Side-chain replacements in a minibinder against bacterioferritin

The target is bacterioferritin (cytochrome b1) from Clostridia.

Target sequence: MNTTKAPIEELNAYLKGEYMAIDSYKKYINKATDPAVKADLECILQDHTRHAQLIADRIRQLGGEPAQSVDLMGKMGQLMNSIKNITEKSDVEICQEACYWEEQGSKMGMEVVKGDLDPTSCALIKDIYAKDMEHIDKLKKHIEYKNL

Starting binder: DDDDDDDDDDEERRRFRKKAIKLFELLFFIFFVMVNGGDDIDSDGVKELLDKAIEAAKNGDFDDYDELIDKIEKAVQ

In silico complex, binder last:
């Protein structure tokens, strides 16, 4: 009858975040025009893809059921039915937007782990956080060195 | 022996966890909306509200947090 901390909800929130990031970076890559920007976005996409696999595996190790990308993306597609404007974004705007979401996602991700994760899961999320800081650095270079 | 884990601490921690998960999922929903053509949404206003909500969560200001979440949800609907 122990109220054991089950970090499944926290990890699934993280996993859903990774699925959303994967989808968003695929779209950013498709929109970007500068090959150097595309290449960095592709590296970041690969990292988020690997992170989703690691989190899903951890959830299974804990006896939980990882959220499914197909179900999440289907639900999001239905919610997007009312959005009719297509926004064109420059490479700088893409990098600015991605940088913002990496920053906010990483900040909130650390609040999610505060005091509720087992050590193994906490270590995984801290490693993901470190990679998010690398992503932010990559994106900021494109923001700072535009059109030279 | 001071083993009162059914007290305020347990309820406070459960409340924080639910709020943190909600905000985290909301962040990624907004991200999805903005990437997929959410030009109808006041992105600067939403970002400002998100920054405040994150800070409220970090500080444990959960009444302020709840108010900010309500504002964010209205802004993106």
């Amino acid at each position: 009858m122990n109220t054991t901390k089950a970090p499944i909800e926290e990890l699934n929130a993280y996993l859903k975040g990774e699925y959303m990031a994967i989808d968003s970076y695929k779209k950013y890559i498709n929109k970007a025009t500068d090959p150097a920007v595309k290449a960095d976005l592709e590296c970041i996409l690969q990292d988020h893809t690997r992170h989703a696999q690691l989190i899903a595996d951890r959830i299974r190790q804990l006896g939980g059921e990882p959220a499914q990308s197909v179900d999440l993306m289907g639900k999001m597609g239905q919610l997007m039915n009312s959005i009719k404007n297509i926004t064109e974004k420059s490479d700088v705007e893409i990098c600015q937007e991605a940088c913002y979401w990496e920053e906010q996602g990483s900040k909130m991700g650390m609040e999610v782990v505060k005091g509720d994760l087992d050590p193994t899961s906490c270590a995984l999320i801290k490693d993901i956080y470190a990679k998010d800081m690398e992503h932010i650095d990559k994106l900021k270079k494109h923001i700072e060195y535009k059109n030279l | 022996d001071d083993d009162d884990d059914d007290d305020d601490d347990d309820e406070e921690r459960r409340r924080f966890r639910k709020k943190a998960i909600k905000l985290f999922e909301l962040l990624f929903f907004i991200f999805f909306v903005m990437v997929n053509g959410g030009d109808d949404i006041d992105s600067d206003g939403v970002k400002e509200l998100l920054d405040k909500a994150i800070e409220a969560a970090k500080n444990g200001d959960f009444d302020d947090y709840d108010e900010l979440i309500d504002k964010i949800e209205k802004a993106v609907q």

Every structure and every verdict on binding here comes from computation rather than measurement.

The first design changes binder phenylalanine 28 to lysine, and the predicted interaction with the target suffers. Lysine lies against target Gly17 and Met20 as the ring does, but binder Glu25 loses its salt bridge to target Lys16. A positive charge probably sits poorly on this nonpolar patch. The starting binder remains the incumbent, the best design so far.

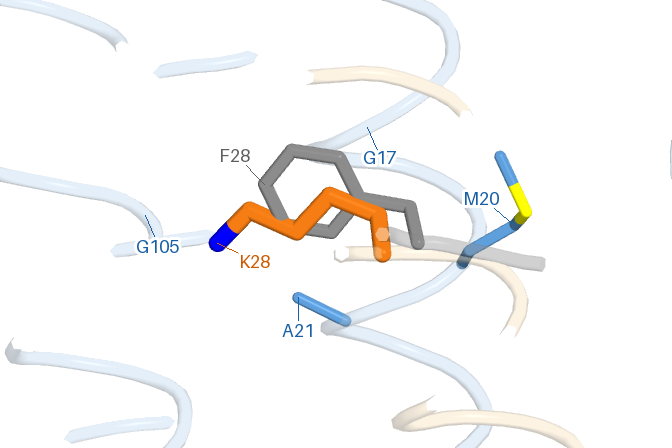
Phenylalanine 28 to lysine, with the old side chain gray, the new one orange, and target Gly17, Met20, Ala21 and Gly105 blue. Throughout, dashed lines are the polar contacts of just the one model drawn; only those that persist from model to model count as bonds in the text.

Relative to the incumbent, changing phenylalanine 31 to isoleucine hardly alters the modelled association. The ring reaches target Ala21, Ser24, Tyr28 and Trp101, while isoleucine keeps only Trp101, suggesting that the wider packing adds little. The replacement is not kept.

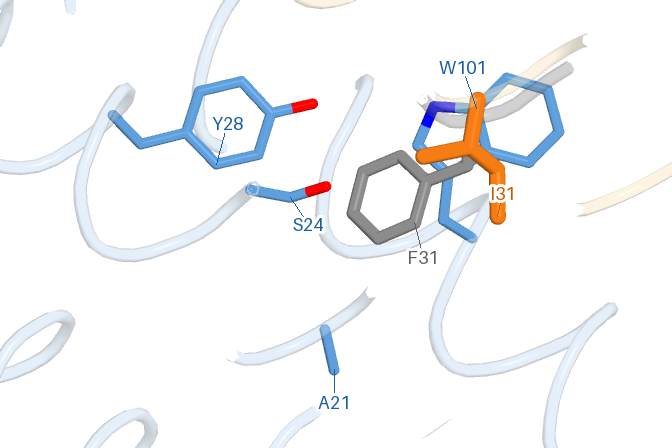
Phenylalanine 31 to isoleucine, beside target Ala21, Ser24, Tyr28 and Trp101.

With phenylalanine 24 changed to threonine, affinity is estimated to be lower than the incumbent's. This ring on the binder's first helix nestles among target Ala13, Tyr14, Gly105, Met108, Gly109 and Val112. The variant cannot be placed reliably, but threonine is probably too small and polar for the hollow left by the target's alanine and glycines.

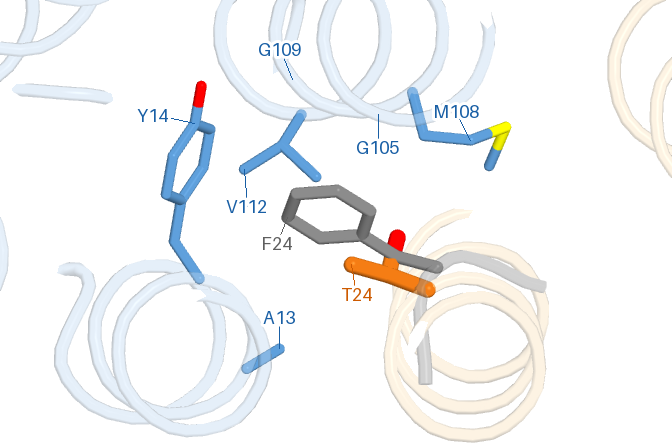
Phenylalanine 24 to threonine, among target Ala13, Tyr14, Gly105, Met108, Gly109 and Val112.

Changing valine 35 to lysine seems highly unfavorable to predicted binding. Valine rests against target Ser24, Lys27 and Tyr28, with a backbone hydrogen bond to target Lys31. No dependable arrangement emerges for the variant; a long cation near those lysines plausibly brings both crowding and repulsion.

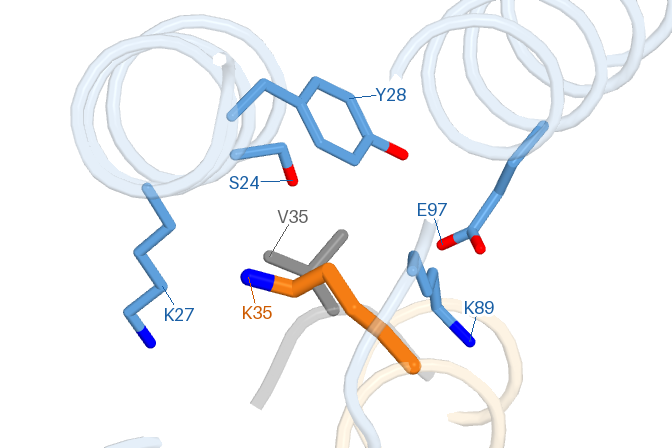
Valine 35 to lysine, with target Ser24, Lys27, Tyr28, Lys89 and Glu97.

Changing arginine 17 to serine, leucine 23 to glutamine and phenylalanine 31 to threonine makes computed binding much weaker. In the incumbent, these positions meet target Glu10, Met108 and the patch around Trp101, respectively. Lost packing along the helix could be responsible, but the variant's placement is uncertain and no single replacement can be blamed.

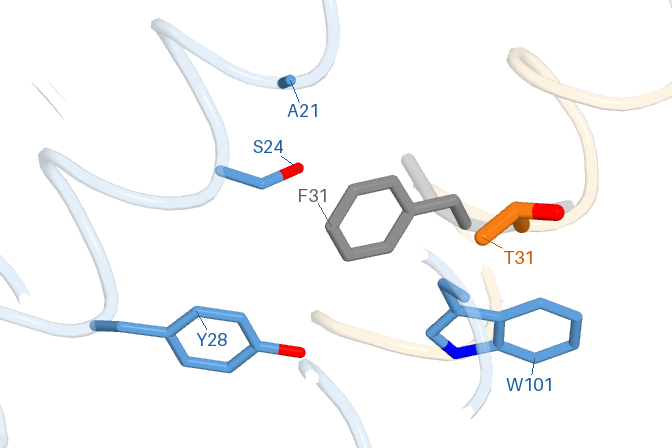
Phenylalanine 31 to threonine, beside target Ala21, Ser24, Tyr28 and Trp101.

When arginine 13 changes to serine, the predicted interaction is essentially unaffected. A salt bridge to target Asp116 disappears, as does the contact of binder Ala20 with target Val112, so both appear dispensable. The incumbent stands.

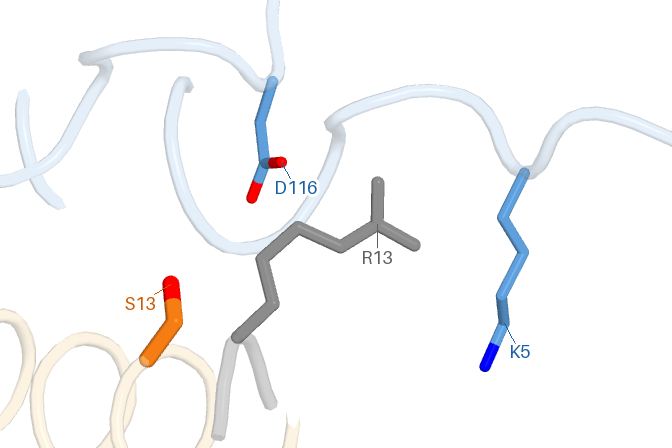
Arginine 13 to serine, with target Lys5 and Asp116.

Compared with the incumbent, changing leucine 27 to lysine greatly weakens the modelled association. Leucine sits against target Trp101 and Gln104. The variant has no trustworthy bound position, but burying a charge beside the tryptophan would likely be costly.

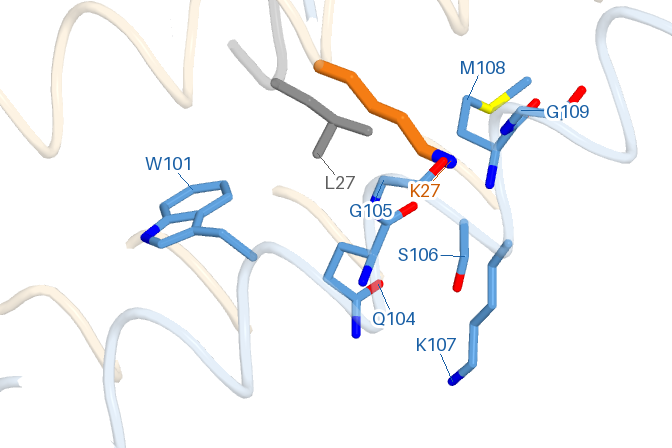
Leucine 27 to lysine, overlaid on the incumbent's pose, with target residues including Trp101, Gln104 and Met108.

Changing lysine 58 to glutamine gives an estimated affinity above the incumbent's. From the binder's second helix, either side chain touches target Glu111. Elsewhere, binder Phe31 gains target Met20, and binder Ile21 loses target Glu10. These contacts do not clearly explain the gain, though removing a positive charge near target Lys107 may help. This design becomes the incumbent.

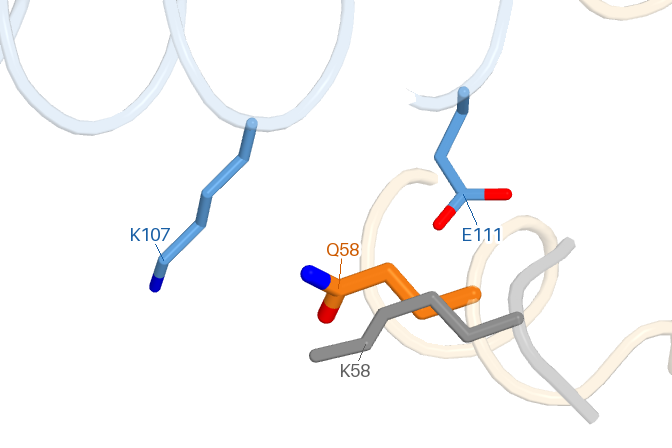
Lysine 58 to glutamine, beside target Lys107 and Glu111.

In the new incumbent, changing leucine 27 to glutamine appears very unfavorable to computed binding. Leucine here contacts target Trp101, Gln104 and Met108; glutamine retains only Met108, and binder Lys47 loses its backbone hydrogen bond to target Tyr100. Since a neutral amide fares badly as lysine does, the position probably needs hydrophobic packing.

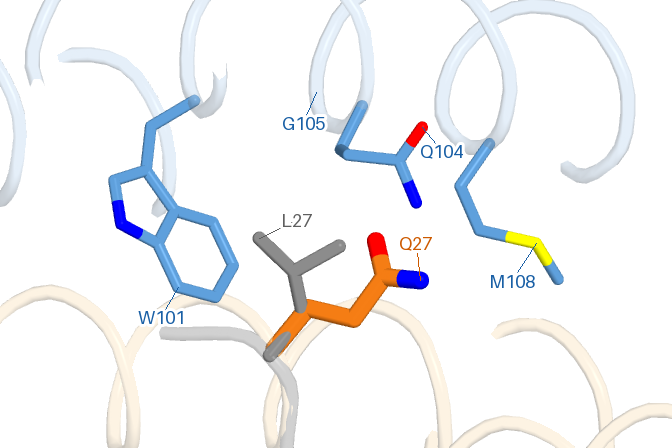
Leucine 27 to glutamine, with target Trp101, Gln104, Gly105 and Met108.

Changing methionine 34 to aspartate, leucine 50 to threonine and aspartate 51 to asparagine makes predicted binding far weaker. In the incumbent, Met34 and Leu50 cover target Trp101, and Asp51 hydrogen-bonds to target Tyr100. The variant's geometry is unresolved and the effects cannot be separated, but polar groups probably make poor neighbors for the tryptophan ring.

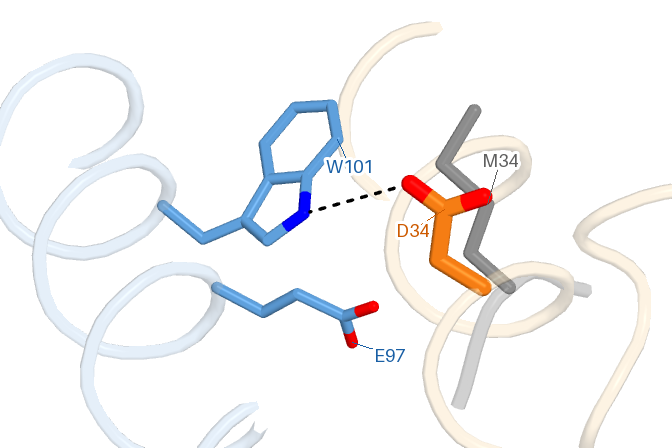
Methionine 34 to aspartate, beside target Glu97 and Trp101.

The next design changes arginine 17 to aspartate, glutamate 25 to aspartate and alanine 57 to leucine, and the modelled interaction suffers. Binder Arg17 forms salt bridges with target Glu10 and Asp116, whereas aspartate puts a like charge near Glu10. The shorter binder Asp25 scarcely reaches its former salt-bridge partner, target Lys16, while position 57 stays against target Met108. Poorer charge pairing is a likely cause, though no replacement is isolated.

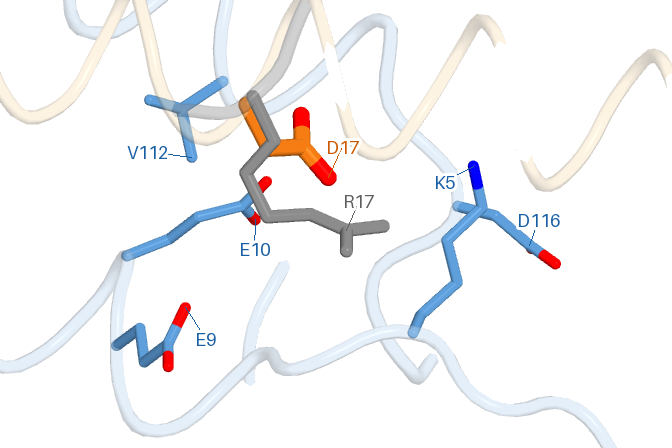
Arginine 17 to aspartate, with target residues including Glu9, Glu10 and Asp116.

Against the incumbent, changing phenylalanine 16 to isoleucine, leucine 23 to tryptophan and isoleucine 30 to threonine sharply weakens the predicted association. Position 16 loses a glancing contact with target Glu111, position 23 still meets target Met108, and position 30 goes from packing against target Trp101 to grazing it. The binder also shifts on the target, perhaps because of the added bulk, the thinner cover on Trp101, or both.

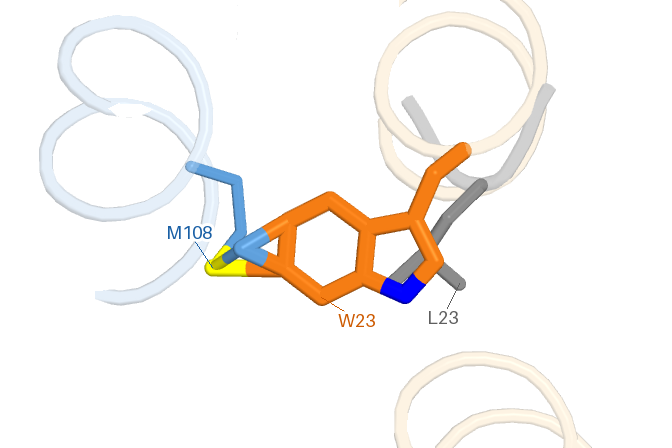
Leucine 23 to tryptophan, beside target Met108.

With phenylalanine 28 changed to tyrosine, estimated affinity is close to the incumbent's. Both rings lie on target Lys16, Gly17 and Met20, so the hydroxyl seems tolerated without adding anything. Phenylalanine stays.

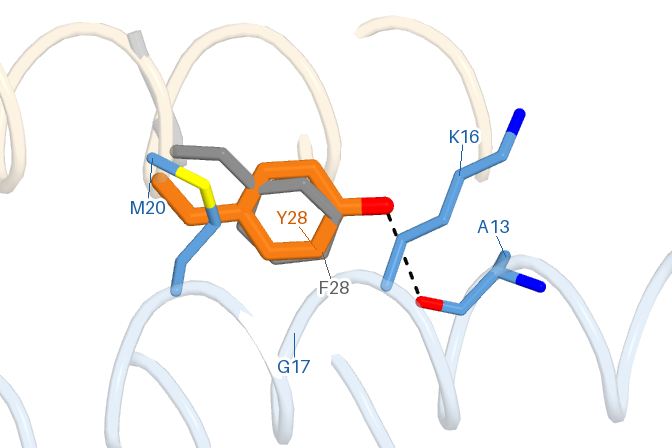
Phenylalanine 28 to tyrosine, with target Ala13, Lys16, Gly17 and Met20.

Changing phenylalanine 31 to glutamine looks favorable to predicted binding. Glutamine gives up target Met20 but keeps Trp101, and it hydrogen-bonds to target Ser24, which the ring only touches. Binder Asp51 also gains a hydrogen bond to target Gln104. Offering the serine a polar partner, which neither phenylalanine nor isoleucine can do, may explain the gain. The incumbent now carries Gln31 and Gln58.

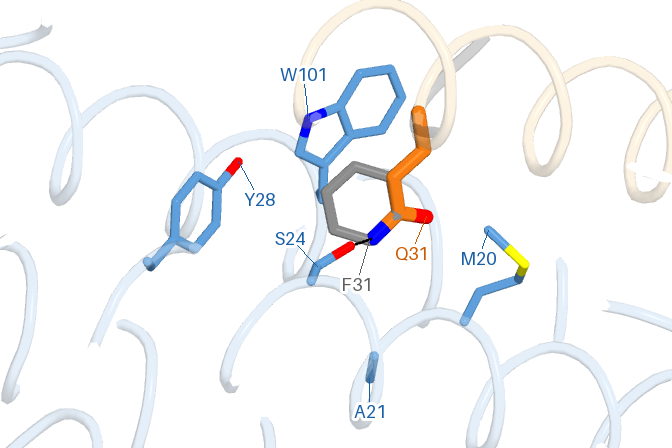
Phenylalanine 31 to glutamine, among target Met20, Ala21, Ser24, Tyr28 and Trp101.

Changing glycine 38 to alanine makes computed binding about the same. This loop position, with no lasting contact as glycine, now touches target Ile83, and binder Gly37 and Asp39 gain backbone hydrogen bonds to target Thr87 and Asn85, respectively. The added contacts bring no evident benefit, and alanine is not carried forward.

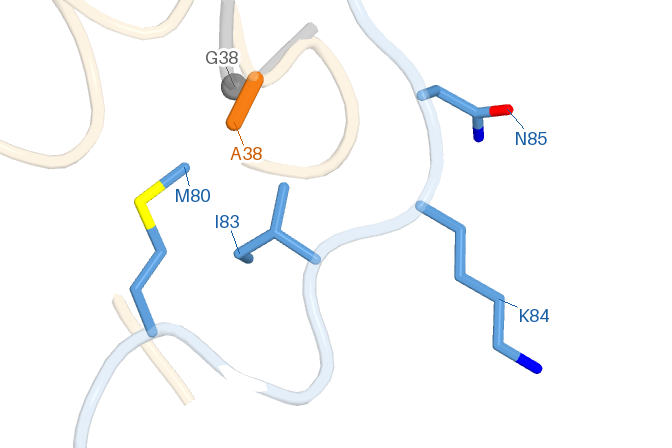
Glycine 38 to alanine, near target Met80, Ile83, Lys84 and Asn85.

On changing phenylalanine 16 to histidine, phenylalanine 28 to valine and aspartate 40 to histidine, the predicted interaction benefits. Position 16 has no stable target contact before or after. Valine keeps target Met20 while releasing Lys16 and Gly17, and binder Gln31 now reaches Met20 too. Position 40 trades a salt bridge with target Lys84 for a faint touch on Ile83. The contacts offer no clear explanation, so credit belongs to the set, and all three replacements are kept.

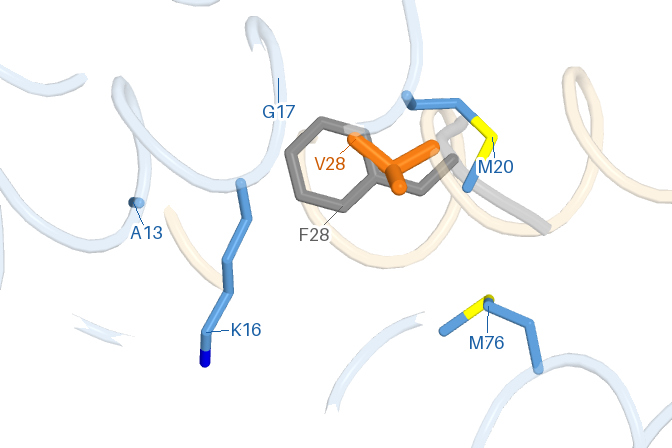
Phenylalanine 28 to valine, with target Ala13, Lys16, Gly17, Met20 and Met76.

The best design overall carries His16, Val28, Gln31, His40 and Gln58. It is predicted to bind far better than the starting binder, with a confidently modelled interface.

Final binder: DDDDDDDDDDEERRRHRKKAIKLFELLVFIQFVMVNGGDHIDSDGVKELLDKAIEAAQNGDFDDYDELIDKIEKAVQ

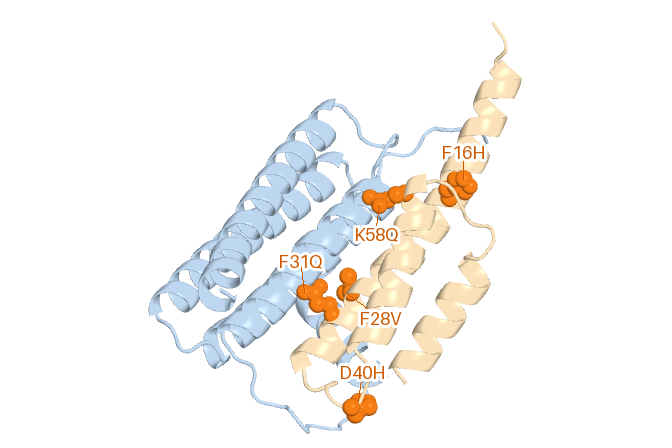
The whole final complex, with the target pale blue, the binder pale orange and the side chains that differ from the start as orange spheres.

The predictions favor a hydrophobic face on the binder's first helix. Phe24 supplies a large ring between target Ala13 and Val112, and Leu27 a nonpolar contact with target Trp101. Binder Ile30, Met34 and Leu50 also cover that tryptophan, and binder Leu23 meets target Met108, although support for these comes only from combined replacements. Position 35 suits compact, uncharged valine, position 28 accepts an aromatic ring or valine against target Met20, and glutamine is preferred at 31, facing target Ser24, and at 58, near target Lys107. Binder Arg17 complements the acidic target Glu10 and Asp116.

The predictions disfavor lysine at binder positions 27, 28 and 35, glutamine at 27, and a small polar residue at 24. Less certainly, they argue against an acid at 17, extra bulk at 23, and short polar side chains at 30, 34 and 50 around target Trp101.